Refining a minibinder against a Sphingobacterium prolyl oligopeptidase family protein

Target sequence: MGGYGTYIAALDHPEKIAAIVPLCGGVNDSDTSRICVLKDIPILTYHGTADKDISIQETERIAKALKRCRGNIIFNRLKDEGHGIQYLYETNPEIYQWLLKQQKSR

Starting binder sequence: SEEEREEELELILERLEEAQASGEGPVEVETPKGNEVELPVPKPDEPDPAKRRAKLREIAEDYVIANQ

This is the structural model for those sequences.
Amino acid sequence: MGGYGTYIAALDHPEKIAAIVPLCGGVNDSDTSRICVLKDIPILTYHGTADKDISIQETERIAKALKRCRGNIIFNRLKDEGHGIQYLYETNPEIYQWLLKQQKSR
Amino acid sequence: SEEEREEELELILERLEEAQASGEGPVEVETPKGNEVELPVPKPDEPDPAKRRAKLREIAEDYVIANQ
């Protein structure tokens, strides 16, 4: 459920996806133009403010684009974190609690 | 504490209500760890005020769950 792959999977198969949790993610420019495909998919995303591999501006661009169609995105800016935040899937059980809540609401 | 979480939820809910009424958003919240979280503000297109408030409460609860 990390990065670019998470967004791509949801964009390609929105009917199969109840919710996503992208970590340090982004989309390319062509996928940004169709980002409103995700407007009804709950998104919980985390991005480190110091990420030098995938700039946090990529998630900021996604959030800004989703604002135009009133998408459901909770965007966590992790102060001073770099790209290595995949550990959150292992250490933050609230991610799974949130996911289960979204699946039950289907 | 539970009391602190309920107080935070109520403050966030109030901010979401104000933002929805003003057509503003997203709502930004700073966590105790210093992280910044942007919360979505839906359009007020639900005609029942109680259902509109319930939806905003869900967003506030999602924040609390995700940032415990």

The target is a prolyl oligopeptidase family protein from Sphingobacterium, possibly a single domain of it. The 68-residue binder pairs its second strand with the target strand running from Asn72 to Leu78, while its second helix lies against target Leu44, Tyr46, Trp98 and Lys101.

All structures here, and all gains or losses in binding, are computed rather than measured. Each step changes the parent sequence, meaning the best design so far.

What does L39K/A66N do? Binder Leu39, in the pairing strand, rests on target Ile74. Binder Ala66, in the second helix, touches target Leu44 and hydrogen-bonds through its backbone to Tyr46.

Prediction: The pair is expected to reduce affinity sharply, and no reliable bound structure emerges. Placing polar groups against hydrophobic side chains is a likely cost, though either change could be responsible.

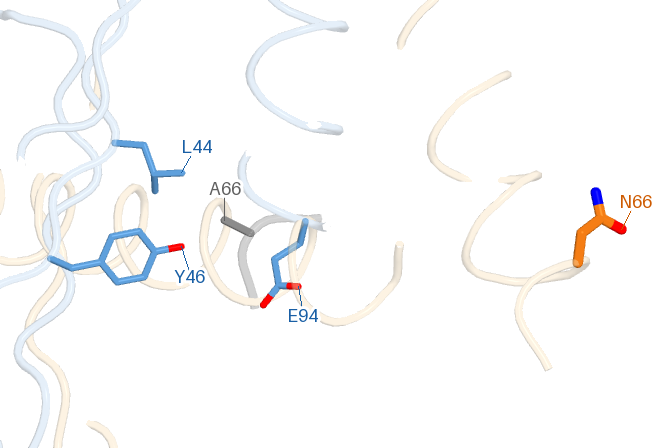
A66N laid onto the parent's pose near target Leu44, Tyr46 and Glu94, with the old side chain gray, the new one orange and target residues blue. Dashes in these pictures mark polar contacts in a single prediction; the discussion ignores those that don't recur across predictions.

How does P40F/E61Q fare? The binder's strand residue Pro40 sits against target Asn72 and Ile73, and its helical Glu61 forms a salt bridge with target Lys101.

Prediction: This is a poorer predicted binder, and its placement is uncertain. Phenylalanine may be too bulky for the proline's spot, and neutral glutamine cannot keep the salt bridge.

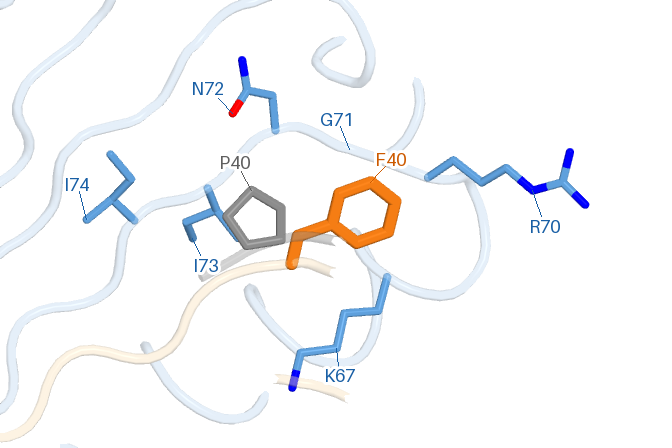
P40F beside target Asn72, Ile73 and Ile74.

What about P40L/Y63L? Leucine replaces both the proline that meets target Asn72 and Ile73 and the binder's helical Tyr63, which only grazes target Ile74.

Prediction: A much poorer predicted binder results, with no dependable docking. Proline may help shape the end of the strand, or the tyrosine may support the binder's own fold.

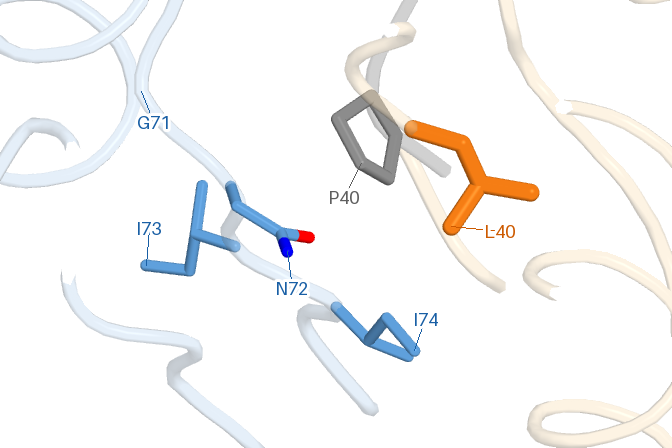
P40L overlaid on the parent's pose, near target Asn72, Ile73 and Ile74.

What follows from N35D/N67Y? Binder Asn35, early in the pairing strand, touches target Leu78 and hydrogen-bonds to the Lys79 backbone. Binder Asn67, at the helix's end, brushes target Asn76 and Glu94.

Prediction: These changes are expected to reduce affinity greatly, and the complex is poorly defined. Aspartate lacks asparagine's side-chain hydrogen-bond donor, which may matter, and tyrosine may crowd the interface.

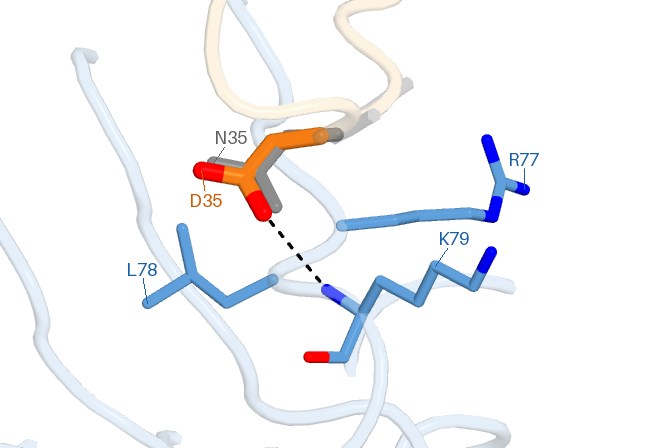
N35D with target Arg77, Leu78 and Lys79.

How does N35Y/P40L/D62Y/A66W compare? In the binder's strand, Asn35 meets target Leu78 and Lys79, and Pro40 meets Asn72 and Ile73. In its helix, Asp62 touches target Trp98 and pairs with Lys101, while Ala66 meets Leu44 and Tyr46.

Prediction: It is a far poorer predicted binder and cannot be placed with confidence. Four larger side chains may overfill the interface, but none can be singled out.

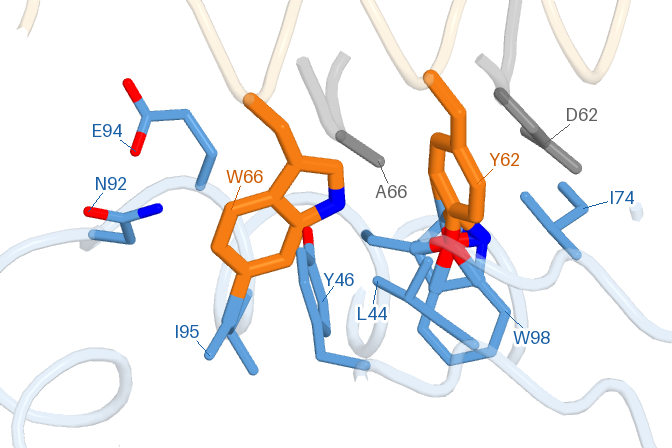
A66W and D62Y among target residues including Leu44, Tyr46 and Trp98.

What happens with A50E/D62L? Both lie in the binder's second helix. Ala50 has no lasting target contact, while Asp62 lies on target Trp98 and forms a salt bridge with Lys101.

Prediction: This step is expected to reduce affinity. Leucine gives up the charge pair, but without a trustworthy bound structure the cause stays open.

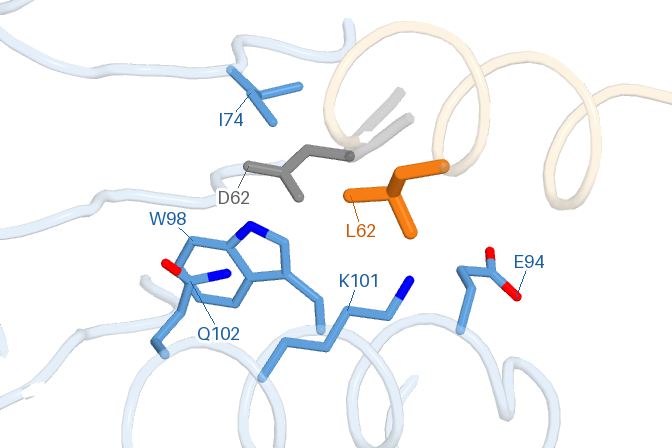
D62L near target Ile74, Trp98 and Lys101.

What is the effect of V37H/P40N? Along the paired strands, binder Val37 contacts target Asn76, and binder Pro40 contacts Asn72 and Ile73.

Prediction: The variant is a much poorer predicted binder, with no settled position. Valine favors strand geometry and proline restrains the backbone, so losing either could loosen the pairing.

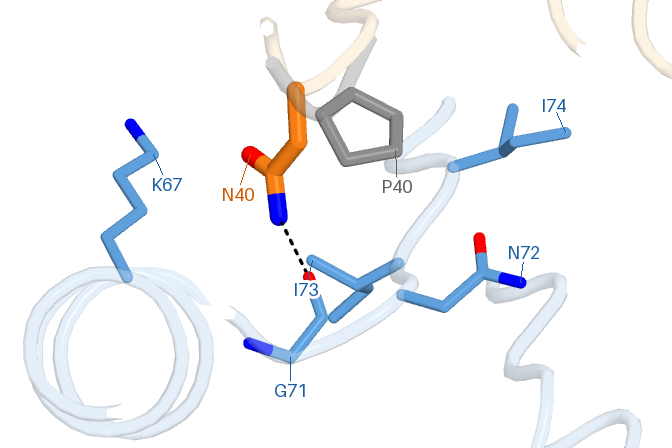
P40N alongside target Asn72, Ile73 and Ile74.

And N35Q/L39K? This lengthens binder Asn35, which meets target Leu78 and Lys79, and puts a charge where binder Leu39 covers target Ile74.

Prediction: Together they are expected to reduce affinity severely, leaving no credible complex. Both variants carrying Lys39 do badly, suggesting that target Ile74 prefers a nonpolar neighbor, although L39K is never tested alone.

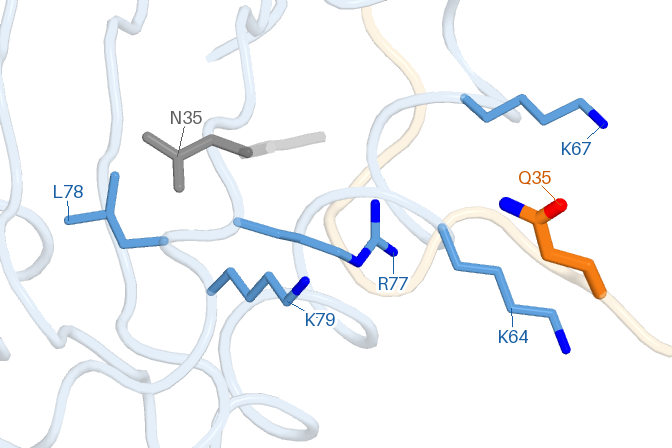
N35Q superimposed on the parent's pose, near target Arg77, Leu78 and Lys79.

Where does N35Y/E38D lead? Binder Asn35 contacts target Leu78 and the Lys79 backbone. Binder Glu38, mid-strand, shares a backbone hydrogen bond with target Phe75, leans on that residue and forms a salt bridge with Arg77.

Prediction: It gives a poorer predicted binder. Tyr35 touches target Tyr46 and Leu78 but loses the bond to Lys79. Asp38 keeps the backbone bond and salt bridge but no longer leans on Phe75. These losses may outweigh the gains, which include a salt bridge from binder Lys33 to target Glu94.

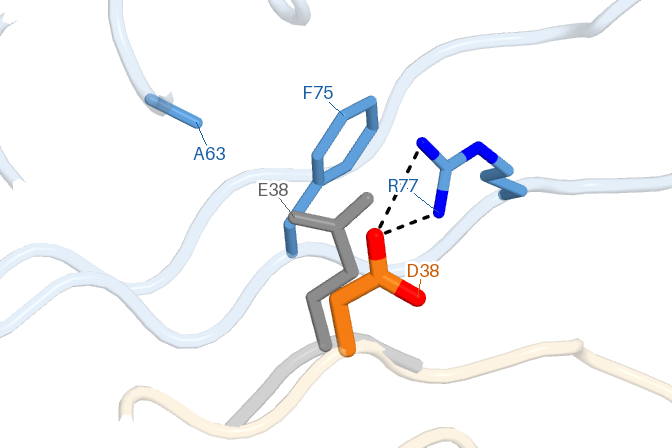
E38D with target Ala63, Phe75 and Arg77.

What comes of G25L/L39F? The backbone of binder Gly25, in a loop, hydrogen-bonds to target Lys67, and binder Leu39 rests on target Ile74.

Prediction: The combination is expected to reduce affinity steeply, and its binding mode is unresolved. Phenylalanine is nonpolar but may be the wrong shape here, or the loop may lack room for leucine.

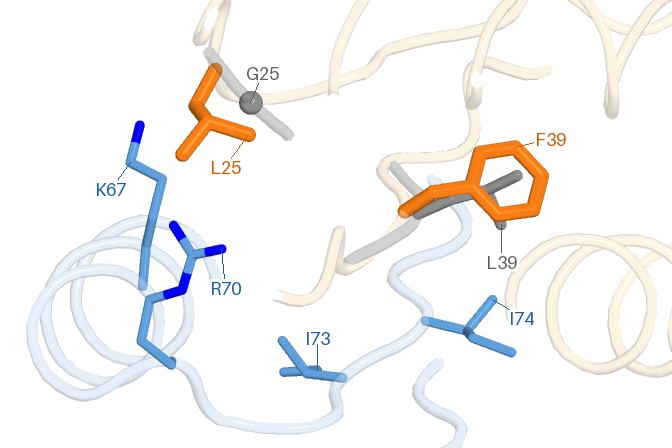
L39F and G25L with target Lys67, Arg70, Ile73 and Ile74.

How does P42A/E58D fare? The binder's loop residue Pro42 makes no consistent target contact, and its helical Glu58 just reaches target Lys101.

Prediction: This is a better predicted binder and becomes the parent sequence. Ala42 now touches target Arg70, and binder Lys43 trades its packing against Arg70 for a backbone hydrogen bond. Asp58 takes over the salt bridge to target Lys101 from binder Glu61. Removing proline may let the loop settle, though either change could supply the gain.

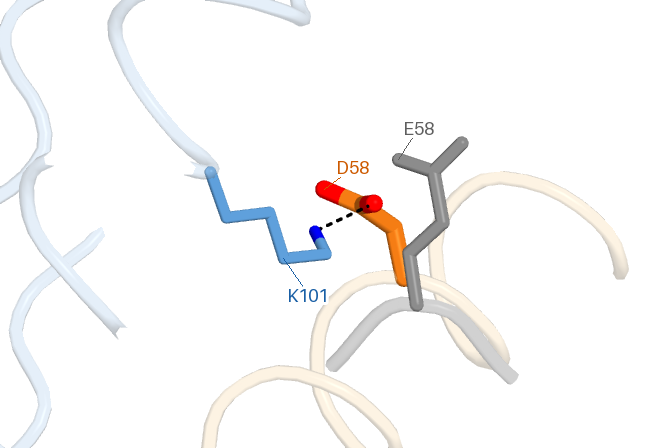
E58D with target Lys101.

What does P26S/D62L do? Binder Pro26, in the first strand, grazes target Lys67. Binder Asp62 touches target Trp98, pairs with Lys101 and, in this parent, hydrogen-bonds to Gln102.

Prediction: The step is expected to reduce affinity. Target Lys67 gains a hydrogen bond with Ser26 and a salt bridge with binder Glu38, but loses its bond to binder Gly25. Leu62 lies against target Trp98 and Lys101, and the lysine loses its salt bridges to binder positions 58 and 62. The new contacts may not repay those polar losses.

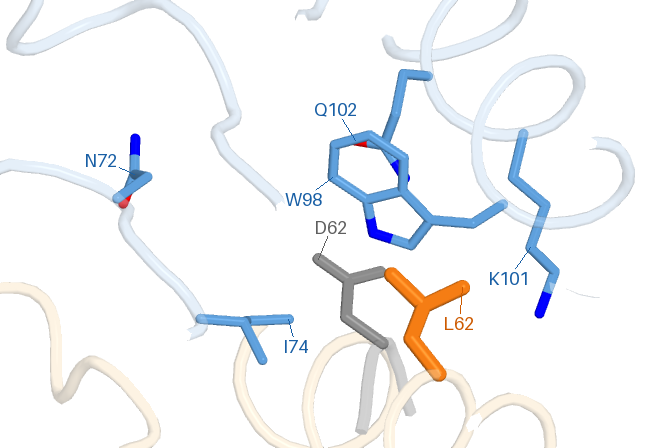
D62L beside target Trp98, Lys101 and Gln102.

What about E36R/E38T? Binder Glu36 and Glu38 lie against target Arg77 and Phe75, respectively, bonding backbone to backbone. Glu38 also forms a salt bridge with Arg77.

Prediction: The result is a far poorer predicted binder with no reliable placement. Removing two negative charges and adding a positive one near target Arg77 probably destabilizes the strand pairing.

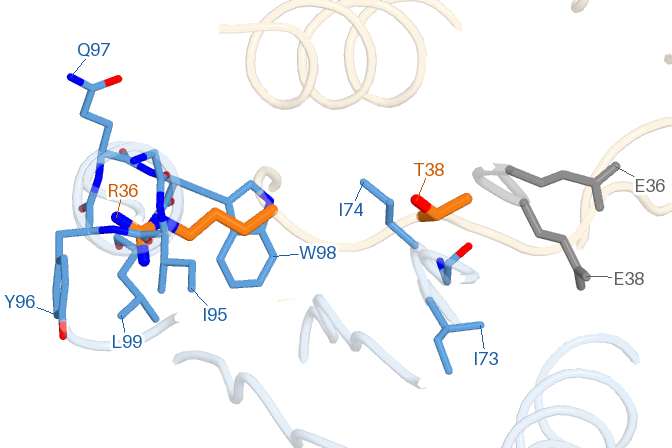
E38T and E36R laid onto the parent's pose, with target residues including Ile74, Phe75 and Trp98.

What happens with G25A/P26S/K43L/D62L? Binder Gly25 bonds through its backbone to target Lys67, which Pro26 brushes. The binder's loop residue Lys43 makes a backbone hydrogen bond to target Arg70, and its Asp62 engages target Trp98, Lys101 and Gln102.

Prediction: This set is expected to enhance affinity greatly, and all four changes enter the parent sequence. Leu62 now nestles among target Leu44, Ile74 and Trp98, Leu43 touches target Asn72, and Ala25 and Ser26 only skim Lys67. Binder Arg5 and Glu38 gain salt bridges to target Glu94 and Lys67, respectively, while binder Ala42 and Asp58 lose their contacts.

Burying leucine in that hydrophobic patch plausibly helps, but D62L also appears in two poorer predicted binders. This variant differs from P26S/D62L only by G25A/K43L, so one or both of those changes make the difference, perhaps by letting the helix seat differently.

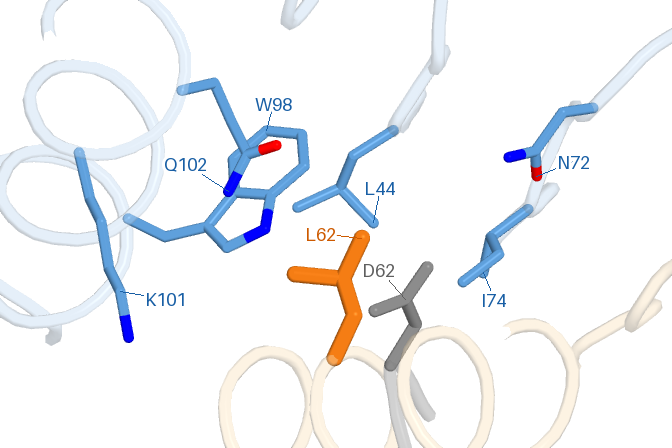
D62L with target residues including Leu44, Ile74 and Trp98.

How does D58E/V64I compare? Neither Asp58 nor Val64, both in the binder's second helix, keeps a target contact in this parent. D58E restores the starting residue.

Prediction: It is a better predicted binder, and both changes are carried forward. Neither new residue steadily touches the target, so the contacts do not explain the gain. Glutamate and isoleucine generally suit helices better than aspartate and valine, which may contribute.

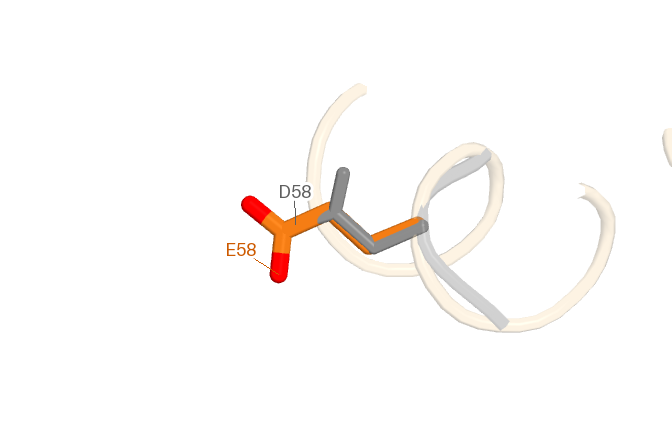
D58E, with no target residue near enough to draw.

What is the effect of V29I/N35E/P44G/I65A? Binder Val29, in the first strand, has no regular target contact, and Asn35 meets target Leu78 and Lys79. The binder's loop residue Pro44 grazes target Asp40 and Arg70, while its helical Ile65 touches target Glu94 and bonds through its backbone to Asn92.

Prediction: These changes are expected to reduce affinity sharply. Glu35 keeps its partners and Ile29 still has none, but Gly44 grazes only Arg70 and Ala65 loses the Asn92 bond. Despite some new packing elsewhere, binder Leu39 leaves target Ile74, and binder Arg5 and Asp45 lose their salt bridges. A looser loop or a smaller helix side chain may shift the whole binder.

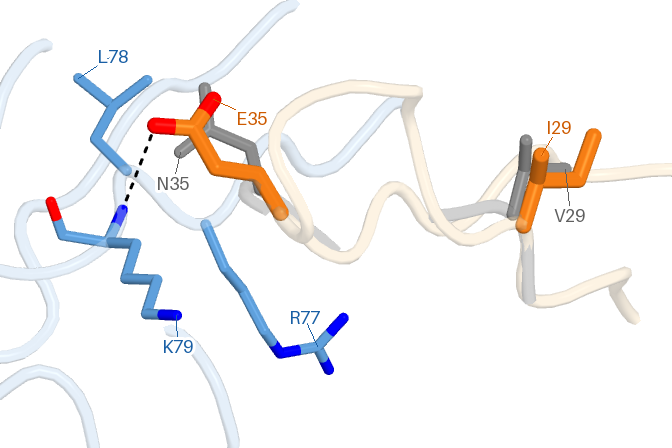
N35E and V29I with target Arg77, Leu78 and Lys79.

The best design overall carries G25A/P26S/P42A/K43L/D62L/V64I and is a far better predicted binder than the start, with a confidently modelled interface.

Its sequence: SEEEREEELELILERLEEAQASGEASVEVETPKGNEVELPVALPDEPDPAKRRAKLREIAELYIIANQ

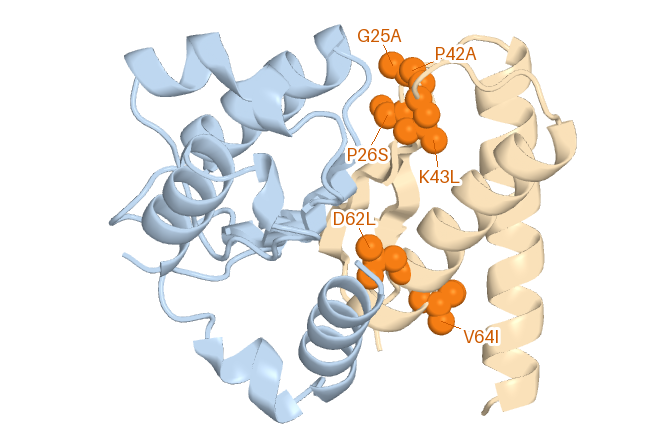
The final complex, with the target pale blue, the binder pale orange and side chains that differ from the start as orange spheres.

What does this target want from a binder? The predictions favor a strand that pairs with target Phe75 and Arg77, carrying glutamates at binder positions 36 and 38 near the positive Arg77 and Lys67. Around them, binder Asn35 bonds to the target backbone, compact Val37 meets target Asn76, and nonpolar Leu39 and Pro40 cover target Ile74.

They also favor a helix presenting Ile59, Leu62 and small Ala66 to the target's hydrophobic patch of Leu44, Ile74 and Trp98, with binder Ile65 against target Glu94. Leu62 is favored only in the company of the changes at binder positions 25, 26 and 43. Salt bridges from binder Arg5, Glu28 and Asp45 to target Glu94, Arg77 and Arg70 complete the interface.

The predictions argue against lysine or phenylalanine at binder position 39, replacing Pro40, enlarging Ala66, or bringing positive charge toward target Arg77, although each warning rests on combined changes. Every variant that alters the pairing strand is a poorer predicted binder, so the predictions favor preserving it and adjusting the loops and helix around it.